Side-chain swaps in an antibody against an ABM domain protein

A glutamate on one of the target's strands, paired with a lysine from the antibody, was the landmark of this site, with a hydrophobic patch to one side and a polar loop to the other. The target was an ABM domain-containing protein from Alphaproteobacteria, and the binder was an antibody Fv. All structures and binding effects described here were computed, and nothing was measured.

Target sequence: MSYPHIISLIGYFTIPAENASAFRKNCEKMVALRDKEPGHLASAYSFDDNGGAVSREDYVSADAIIEHMKIGAHVFESTKALVEITGVEVHGPRDELEKLRGTLEPMQPRFFVTEYGFRR

Starting Fv: VH: EVQLVQSGAEVKKPGASVKVSCKASGYTNPFSTLHWVRQAPGQGLEWIGGIKIFFGLPKYRQKFQGRVTMTADTSTSTVYMELSSLRSEDTAVYYCARKLNKPGSTTFSDRRLVWGQGTLVTVSS VL: DVQVTQSPSSLSASVGDRVTITCRSSQSLLLSNDKYRLSWYLHKPGKAPQLLIYEASKRASGVPDRFSGSGSGTDFTLTISSLQPEDFATYYCMQLFLQTMTFGQGTKVEIK

Structure prediction before any mutation:
């Protein structure tokens, strides 16, 4: 069984204590956009006890990621001053990743081709 | 190993502008911030401003607001600081400093700042 | 903006003395994990600043054991347990918060 045709976007953050509440509110705003984004399959923000966070987001396609960047732009604009972004990863089928190289190039993400796995 | 190499010394007259460059060699994180710090003769270290390189988003110390401009050219891994309306008290060594982060780190400051070698700017009549 | 204030502005000491420098911040420097965004630097003329202590209490790589940092919240201390001839320099506390960096006024340590 092959892994479904899914693109995952992973973000890594460090969050100063004084910005933690504001960042969490922005995470809620991002999740609330799901009704406008049928191609955004899953979104989770996970936190450690040391001011670290990881976002894990699944999409049906590269186009769905690009659509999310448009719809979520105003939330992201208010978020970028609150945190330090330390990395971005993109996982998925090769052909979808190739569609994203130009668009995501300024972020210098790590690209990982998904070859094995399953999803129910 | 990351190194920051700054442009050479400058001599300027009052009222002129100076543009100092800071080029990174080796791996760099595009989300990191690059800072400019100066030390005038007989004075302490003074922060001028910092730029979030990926966003091209500068923040300046209020004292320099209106006289300083920071820009980033990610294609050449170079950040610029331009200081205008120069005065004799702007004579100083100007340093750039860039935070090194391990890619994908979620821990604060487990890396050092890397410093450039300094650029002497002399403002004299 | 965050301000940090050092004390004293200068001091004279002999080799072997214990030296204490304090730094006070206008705001708490707490990160969300009981770590503090306060660093100590050594600076000698003609050289780039050298990191001694980060996260208030952690010694940077290659820094001798005689240097230690302590403190929390708004009040921080750099201690040199036994001053050596090479420790003649100016010392700065510094805070770094996203795009903002603030230095203390500096403490010049002069060897008698």
């Amino acid at each position: 069984m092959s892994y479904p045709h899914i693109i995952s976007l992973i973000g890594y953050f460090t969050i100063p204590a004084e910005n933690a509440s504001a960042f969490r509110k922005n995470c809620e705003k991002m999740v609330a956009l799901r009704d406008k984004e049928p191609g955004h399959l899953a979104s989770a923000y996970s936190f450690d006890d040391n001011g670290g966070a990881v976002s894990r987001e699944d999409y049906v396609s590269a186009d769905a990621i690009i659509e999310h960047m448009k719809i979520g732009a105003h939330v992201f604009e208010s978020t970028k001053a609150l945190v330090e972004i330390t990395g971005v990863e993109v996982h998925g089928p090769r052909d979808e990743l190739e569609k994203l190289r130009g668009t995501l190039e300024p972020m210098q993400p790590r690209f990982f081709v998904t070859e094995y796995g399953f999803r129910r | 190993e990351v190194q920051l190499v700054q442009s050479g010394a400058e001599v300027k007259k009052p009222g002129a502008s100076v543009k100092v460059s800071c080029k990174a060699s080796g791996y760099t994180n595009p989300f990191s911030t690059l800072h400019w710090v100066r030390q005038a003769p007989g004075q302490g270290l003074e922060w001028i401003g910092g730029i979030k390189i990926f966003f091209g988003l500068p923040k300046y110390r209020q004292k320099f607001q209106g006289r300083v401009t920071m820009t980033a050219d990610t294609s050449t891994s170079t950040v610029y600081m331009e200081l205008s309306s120069l005065r004799s008290e702007d004579t100083a060594v100007y340093y750039c400093a860039r935070k090194l982060n391990k890619p994908g780190s979620t821990t604060f400051s487990d890396r050092r700042l890397v410093w450039g070698q300094g650029t002497l700017v002399t403002v004299s009549s | 903006d965050v301000q940090v204030t050092q004390s004293p502005s200068s001091l004279s000491a002999s080799v072997g003395d214990r030296v204490t420098i304090t730094c006070r911040s206008s705001q708490s420097l707490l990160l969300s994990n009981d770590k503090y965004r306060l660093s100590w630097y050594l600076h000698k003329p003609g050289k780039a600043p050298q990191l001694l202590i980060y996260e208030a209490s952690k010694r940077a790589s290659g820094v001798p054991d005689r240097f230690s940092g302590s403190g929390s919240g708004t009040d921080f201390t750099l201690t040199i347990s036994s001053l050596q001839p090479e420790d003649f320099a100016t010392y700065y506390c510094m805070q770094l918060f996203l795009q903002t960096m603030t230095f203390g006024q500096g403490t010049k340590v002069e060897i008698k």

Numbering is sequential along each chain, not by an antibody scheme. At the start, heavy-chain K99 formed the salt bridge to that glutamate, target E84. Heavy-chain F31, F54 and F55 covered the patch around target I85 and M107, while the light chain lay against target P16 to E18 and the loop at N50. Each round began from the parent sequence, the best design up to that point.

Round 1. Light-chain N33S, in CDR-L1, left computed binding about the same. The asparagine had rested against target N50 and hydrogen-bonded to its backbone. Serine gave up the packing but made its own hydrogen bond to N50, apparently a fair exchange. The parent sequence stayed.

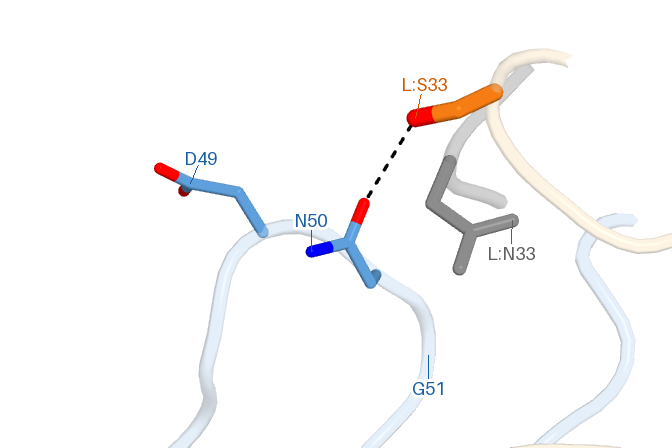
Light-chain N33S beside target D49, N50 and G51, with the old side chain gray, the new one orange and the target blue. Throughout, dashed lines are the polar contacts of just the one model drawn; the text counts only contacts that most of the models share.

Round 2. Heavy-chain F55I, in CDR-H2, made a far poorer predicted binder and was dropped. The phenylalanine had nestled against target F76, K80 and I85, and with isoleucine the complex could not be modelled reliably. A shorter, branched side chain probably could not fill the space the ring had occupied.

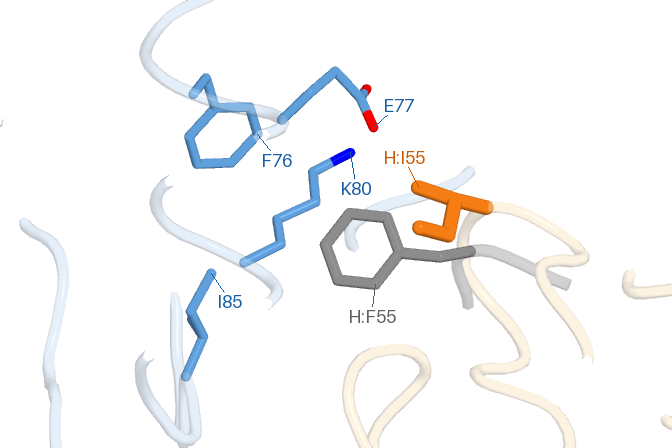
Heavy-chain F55I with target F76, E77, K80 and I85.

Round 3. Light-chain N33Y ranked level with the parent sequence and was not kept. Tyrosine lost the hydrogen bond to target N50 and only grazed that loop. New contacts elsewhere may have compensated: light-chain L31 met target P16 and A17, and heavy-chain F108 met target G51.

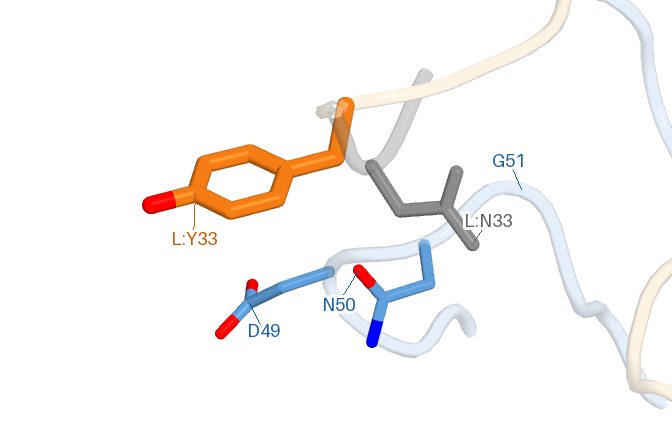
Light-chain N33Y with target D49, N50 and G51.

Round 4. With light-chain F97Y, in CDR-L3, the modelled interaction was essentially unchanged, and the parent sequence stood. The ring still lay against target P16 and E18, and its hydroxyl added a hydrogen bond to E18. Such bonds often gain little because they replace bonds to water.

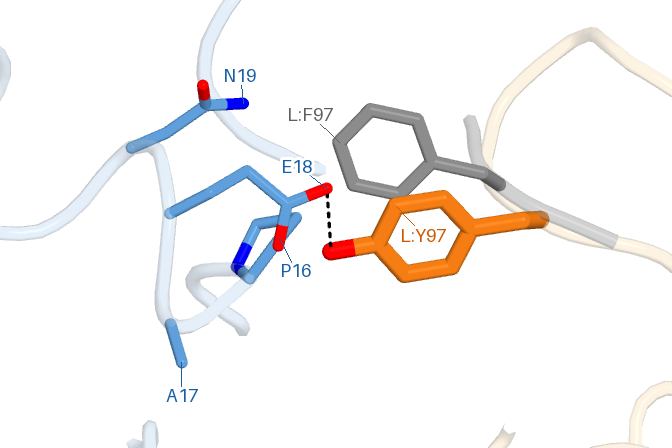
Light-chain F97Y with target P16 through N19.

Round 5. Heavy-chain K99H with light-chain Q27K and S32L sent computed binding sharply down, and all were discarded. In the parent sequence, the lysine had paired with target E84, the glutamine had brushed target E18, and the serine had touched target A17 and bonded to the G51 backbone. No dependable binding mode emerged afterwards. A lost salt bridge or crowding by leucine could explain this, but the swaps were not separated.

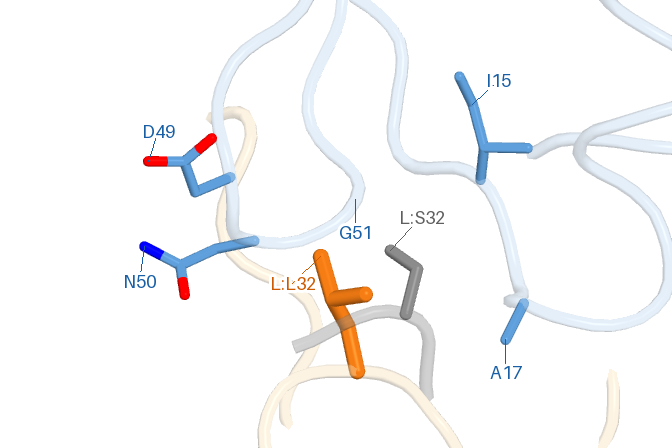
Light-chain S32L with target I15, A17 and D49 through G51.

Round 6. Heavy-chain F54Y, P103Y and G104I together ranked far worse and were dropped. The CDR-H2 phenylalanine had covered target P106 and M107. In CDR-H3, the proline had skimmed target T86 and the glycine had bonded to it, backbone to backbone. The variant's placement on the target was too uncertain to show which swap did the damage.

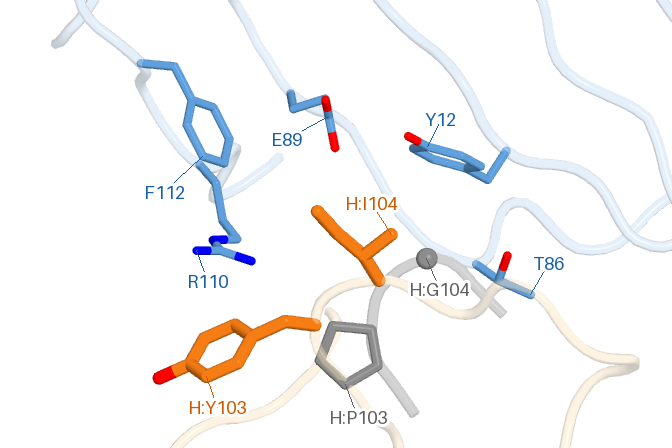
Heavy-chain G104I and P103Y with target Y12, T86, E89, R110 and F112.

Round 7. Heavy-chain S105H, in CDR-H3, weakened the modelled interaction, so serine stayed. Histidine kept the backbone hydrogen bond to target T86, but heavy-chain G104 lost its own, and heavy-chain T106 gained one to target T14. The larger side chain seemed to have shifted the loop.

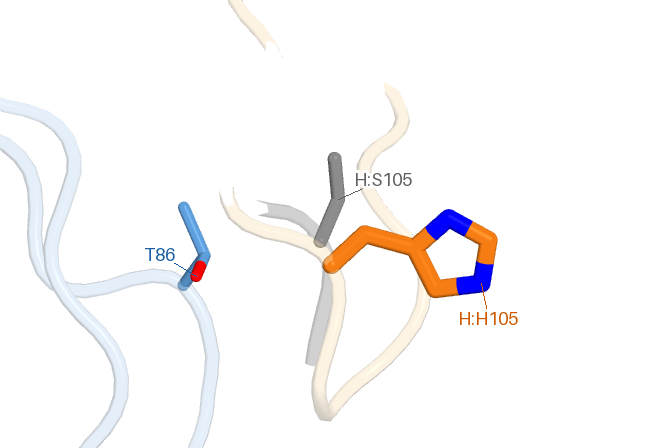
Heavy-chain S105H with target T86.

Round 8. Light-chain F97L raised computed binding and entered the parent sequence. Leucine held the contact with target P16 and, in this model, let go of E18. Since no contact was added, the reason was unclear, though a compact aliphatic group may have fitted beside the proline more comfortably than an aromatic ring.

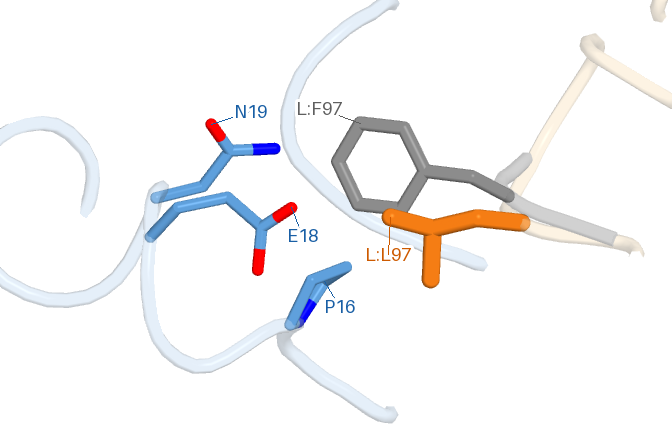
Light-chain F97L with target P16, E18 and N19.

Round 9. Heavy-chain L113F, in CDR-H3, gave a poorer predicted binder and was set aside. Neither side chain consistently reached the target. Yet packing was lost between heavy-chain K99 and target E84, and between light-chain L97 and target P16, suggesting that the extra bulk disturbed the binding loops indirectly.

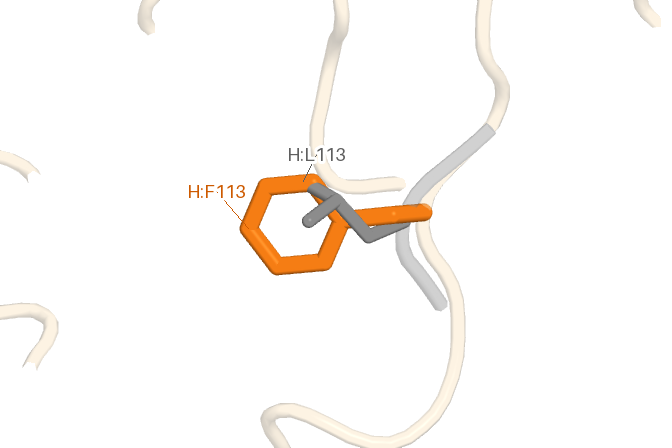
Heavy-chain L113F, with no target residue near enough to draw.

Round 10. Computed binding went down with heavy-chain S105N and T106I plus light-chain S32Y, and none was kept. Asparagine retained the backbone bond to target T86, and isoleucine added target V54 to the threonine's partners, Y12 and G52. Tyrosine reached target A17 and G51 as well as N50, where the serine had by then settled. However, heavy-chain N101 lost its hydrogen bond to target E84 and its contact with T86, which may have outweighed the gains.

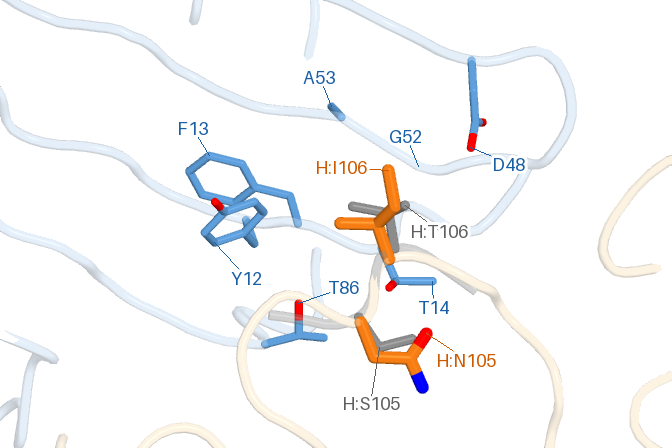
Heavy-chain T106I and S105N with target residues including Y12, T14, G52 and T86.

Round 11. Heavy-chain G104F strengthened the modelled interaction and was carried forward. The backbone bond to target T86 survived, and the new ring lay against target Y12, G87, V88 and R110. Covering strand surface that glycine could not reach probably more than repaid some lost packing elsewhere, including that of heavy-chain K99 against target E84.

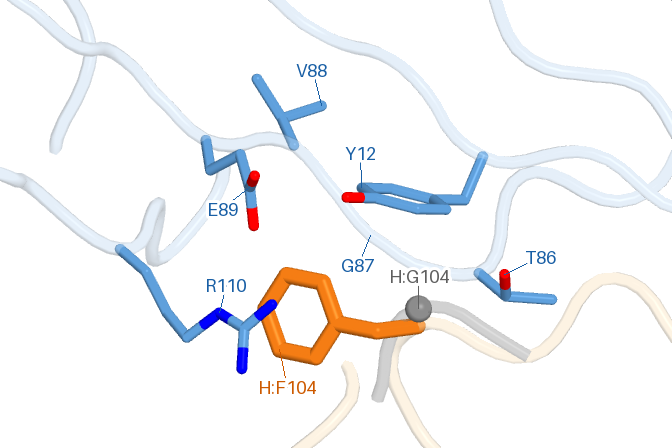
Heavy-chain G104F with target Y12, T86 through E89 and R110.

Round 12. Light-chain L97Y ranked worse, and leucine remained. Both side chains touched target P16 and E18, and tyrosine added a hydrogen bond to target N19. Taken with rounds 4 and 8, this suggested that shape mattered more here than an extra polar bond.

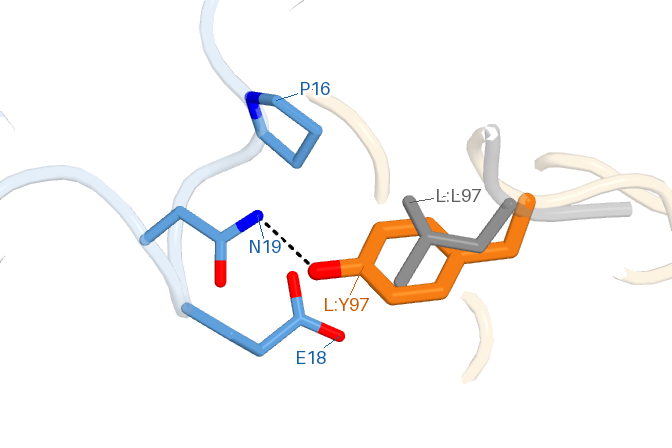
Light-chain L97Y with target P16, E18 and N19.

Round 13. Heavy-chain S105E lowered computed binding and was dropped. The backbone bond to target T86 persisted, and the contacts offered no explanation. Histidine had also fared worse, as had asparagine in combination, so the loop may have preferred a small residue here.

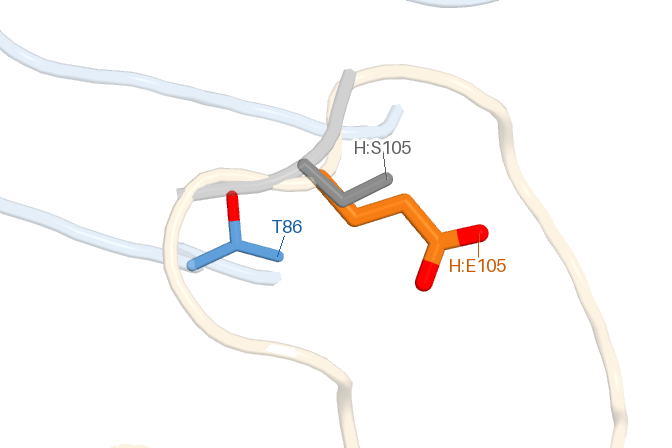
Heavy-chain S105E with target T86.

Round 14. Light-chain L31I, in CDR-L1, made about as good a predicted binder as the parent sequence, which was retained. Leucine had leaned on target P16 and shared a backbone hydrogen bond with A17, whereas isoleucine hardly reached A17. Those contacts seemed to contribute little.

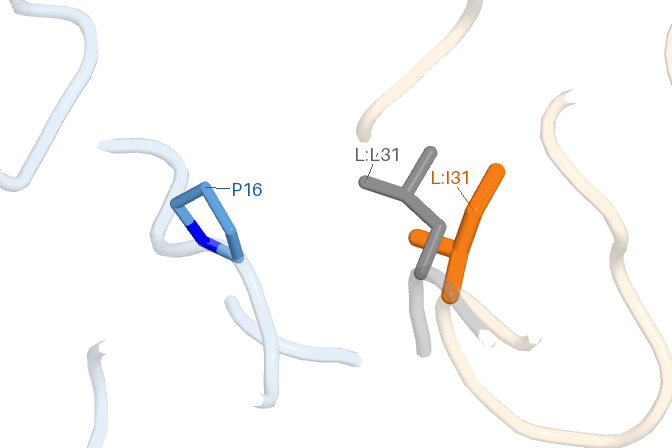
Light-chain L31I with target P16.

Round 15. Light-chain N33K made no appreciable difference to the ranking and was not adopted. The asparagine had by then been hydrogen-bonded to target D49 and N50, while lysine managed only a bond from its backbone to N50. Like serine and tyrosine before it, lysine pointed to a tolerant position.

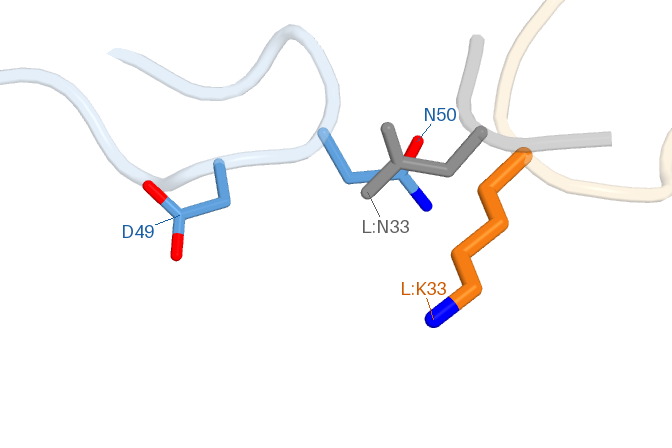
Light-chain N33K with target D49 and N50.

Round 16. Heavy-chain N29F, N101I and T107S together made a better predicted binder, which became the parent sequence. In CDR-H1, phenylalanine settled onto target T86, which the asparagine had only grazed. In CDR-H3, isoleucine turned a glancing contact with target E84 into packing against both E84 and T86. Serine, like threonine, scarcely met target T14. Nonpolar cover around T86 was a plausible cause, although no swap was tested alone.

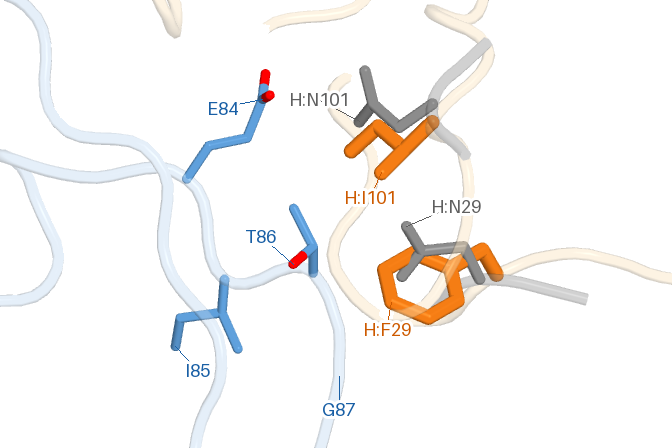
Heavy-chain N101I and N29F with target E84 through G87.

The best design overall came from round 16 and ranked far better than the start, with a confidently predicted interface. It carried light-chain F97L and heavy-chain N29F, N101I, G104F and T107S.

Final Fv: VH: EVQLVQSGAEVKKPGASVKVSCKASGYTFPFSTLHWVRQAPGQGLEWIGGIKIFFGLPKYRQKFQGRVTMTADTSTSTVYMELSSLRSEDTAVYYCARKLIKPFSTSFSDRRLVWGQGTLVTVSS VL: DVQVTQSPSSLSASVGDRVTITCRSSQSLLLSNDKYRLSWYLHKPGKAPQLLIYEASKRASGVPDRFSGSGSGTDFTLTISSLQPEDFATYYCMQLLLQTMTFGQGTKVEIK

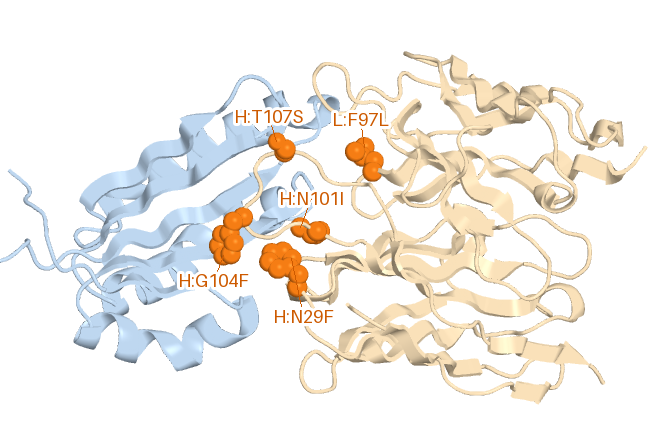
The final complex, with the target pale blue, the binder pale orange and the side chains changed from the start as orange spheres.

The predictions favored a binder that hydrogen-bonded to the target's E84 to V88 strand and surrounded it with nonpolar side chains. That meant phenylalanine at heavy-chain 55, against target F76 and I85, and at heavy-chain 104, against target Y12 and R110. It also meant a small serine at heavy-chain 105 and leucine at light-chain 97, beside target P16. Lysine at heavy-chain 99, opposite target E84, and hydrophobic residues at heavy-chain 29 and 101, over target T86, were supported only by combined swaps. Light-chain 31 and 33 tolerated change without rewarding it. The predictions argued against isoleucine at heavy-chain 55, larger residues at heavy-chain 105 or 113, and an aromatic ring at light-chain 97, even one that added a hydrogen bond.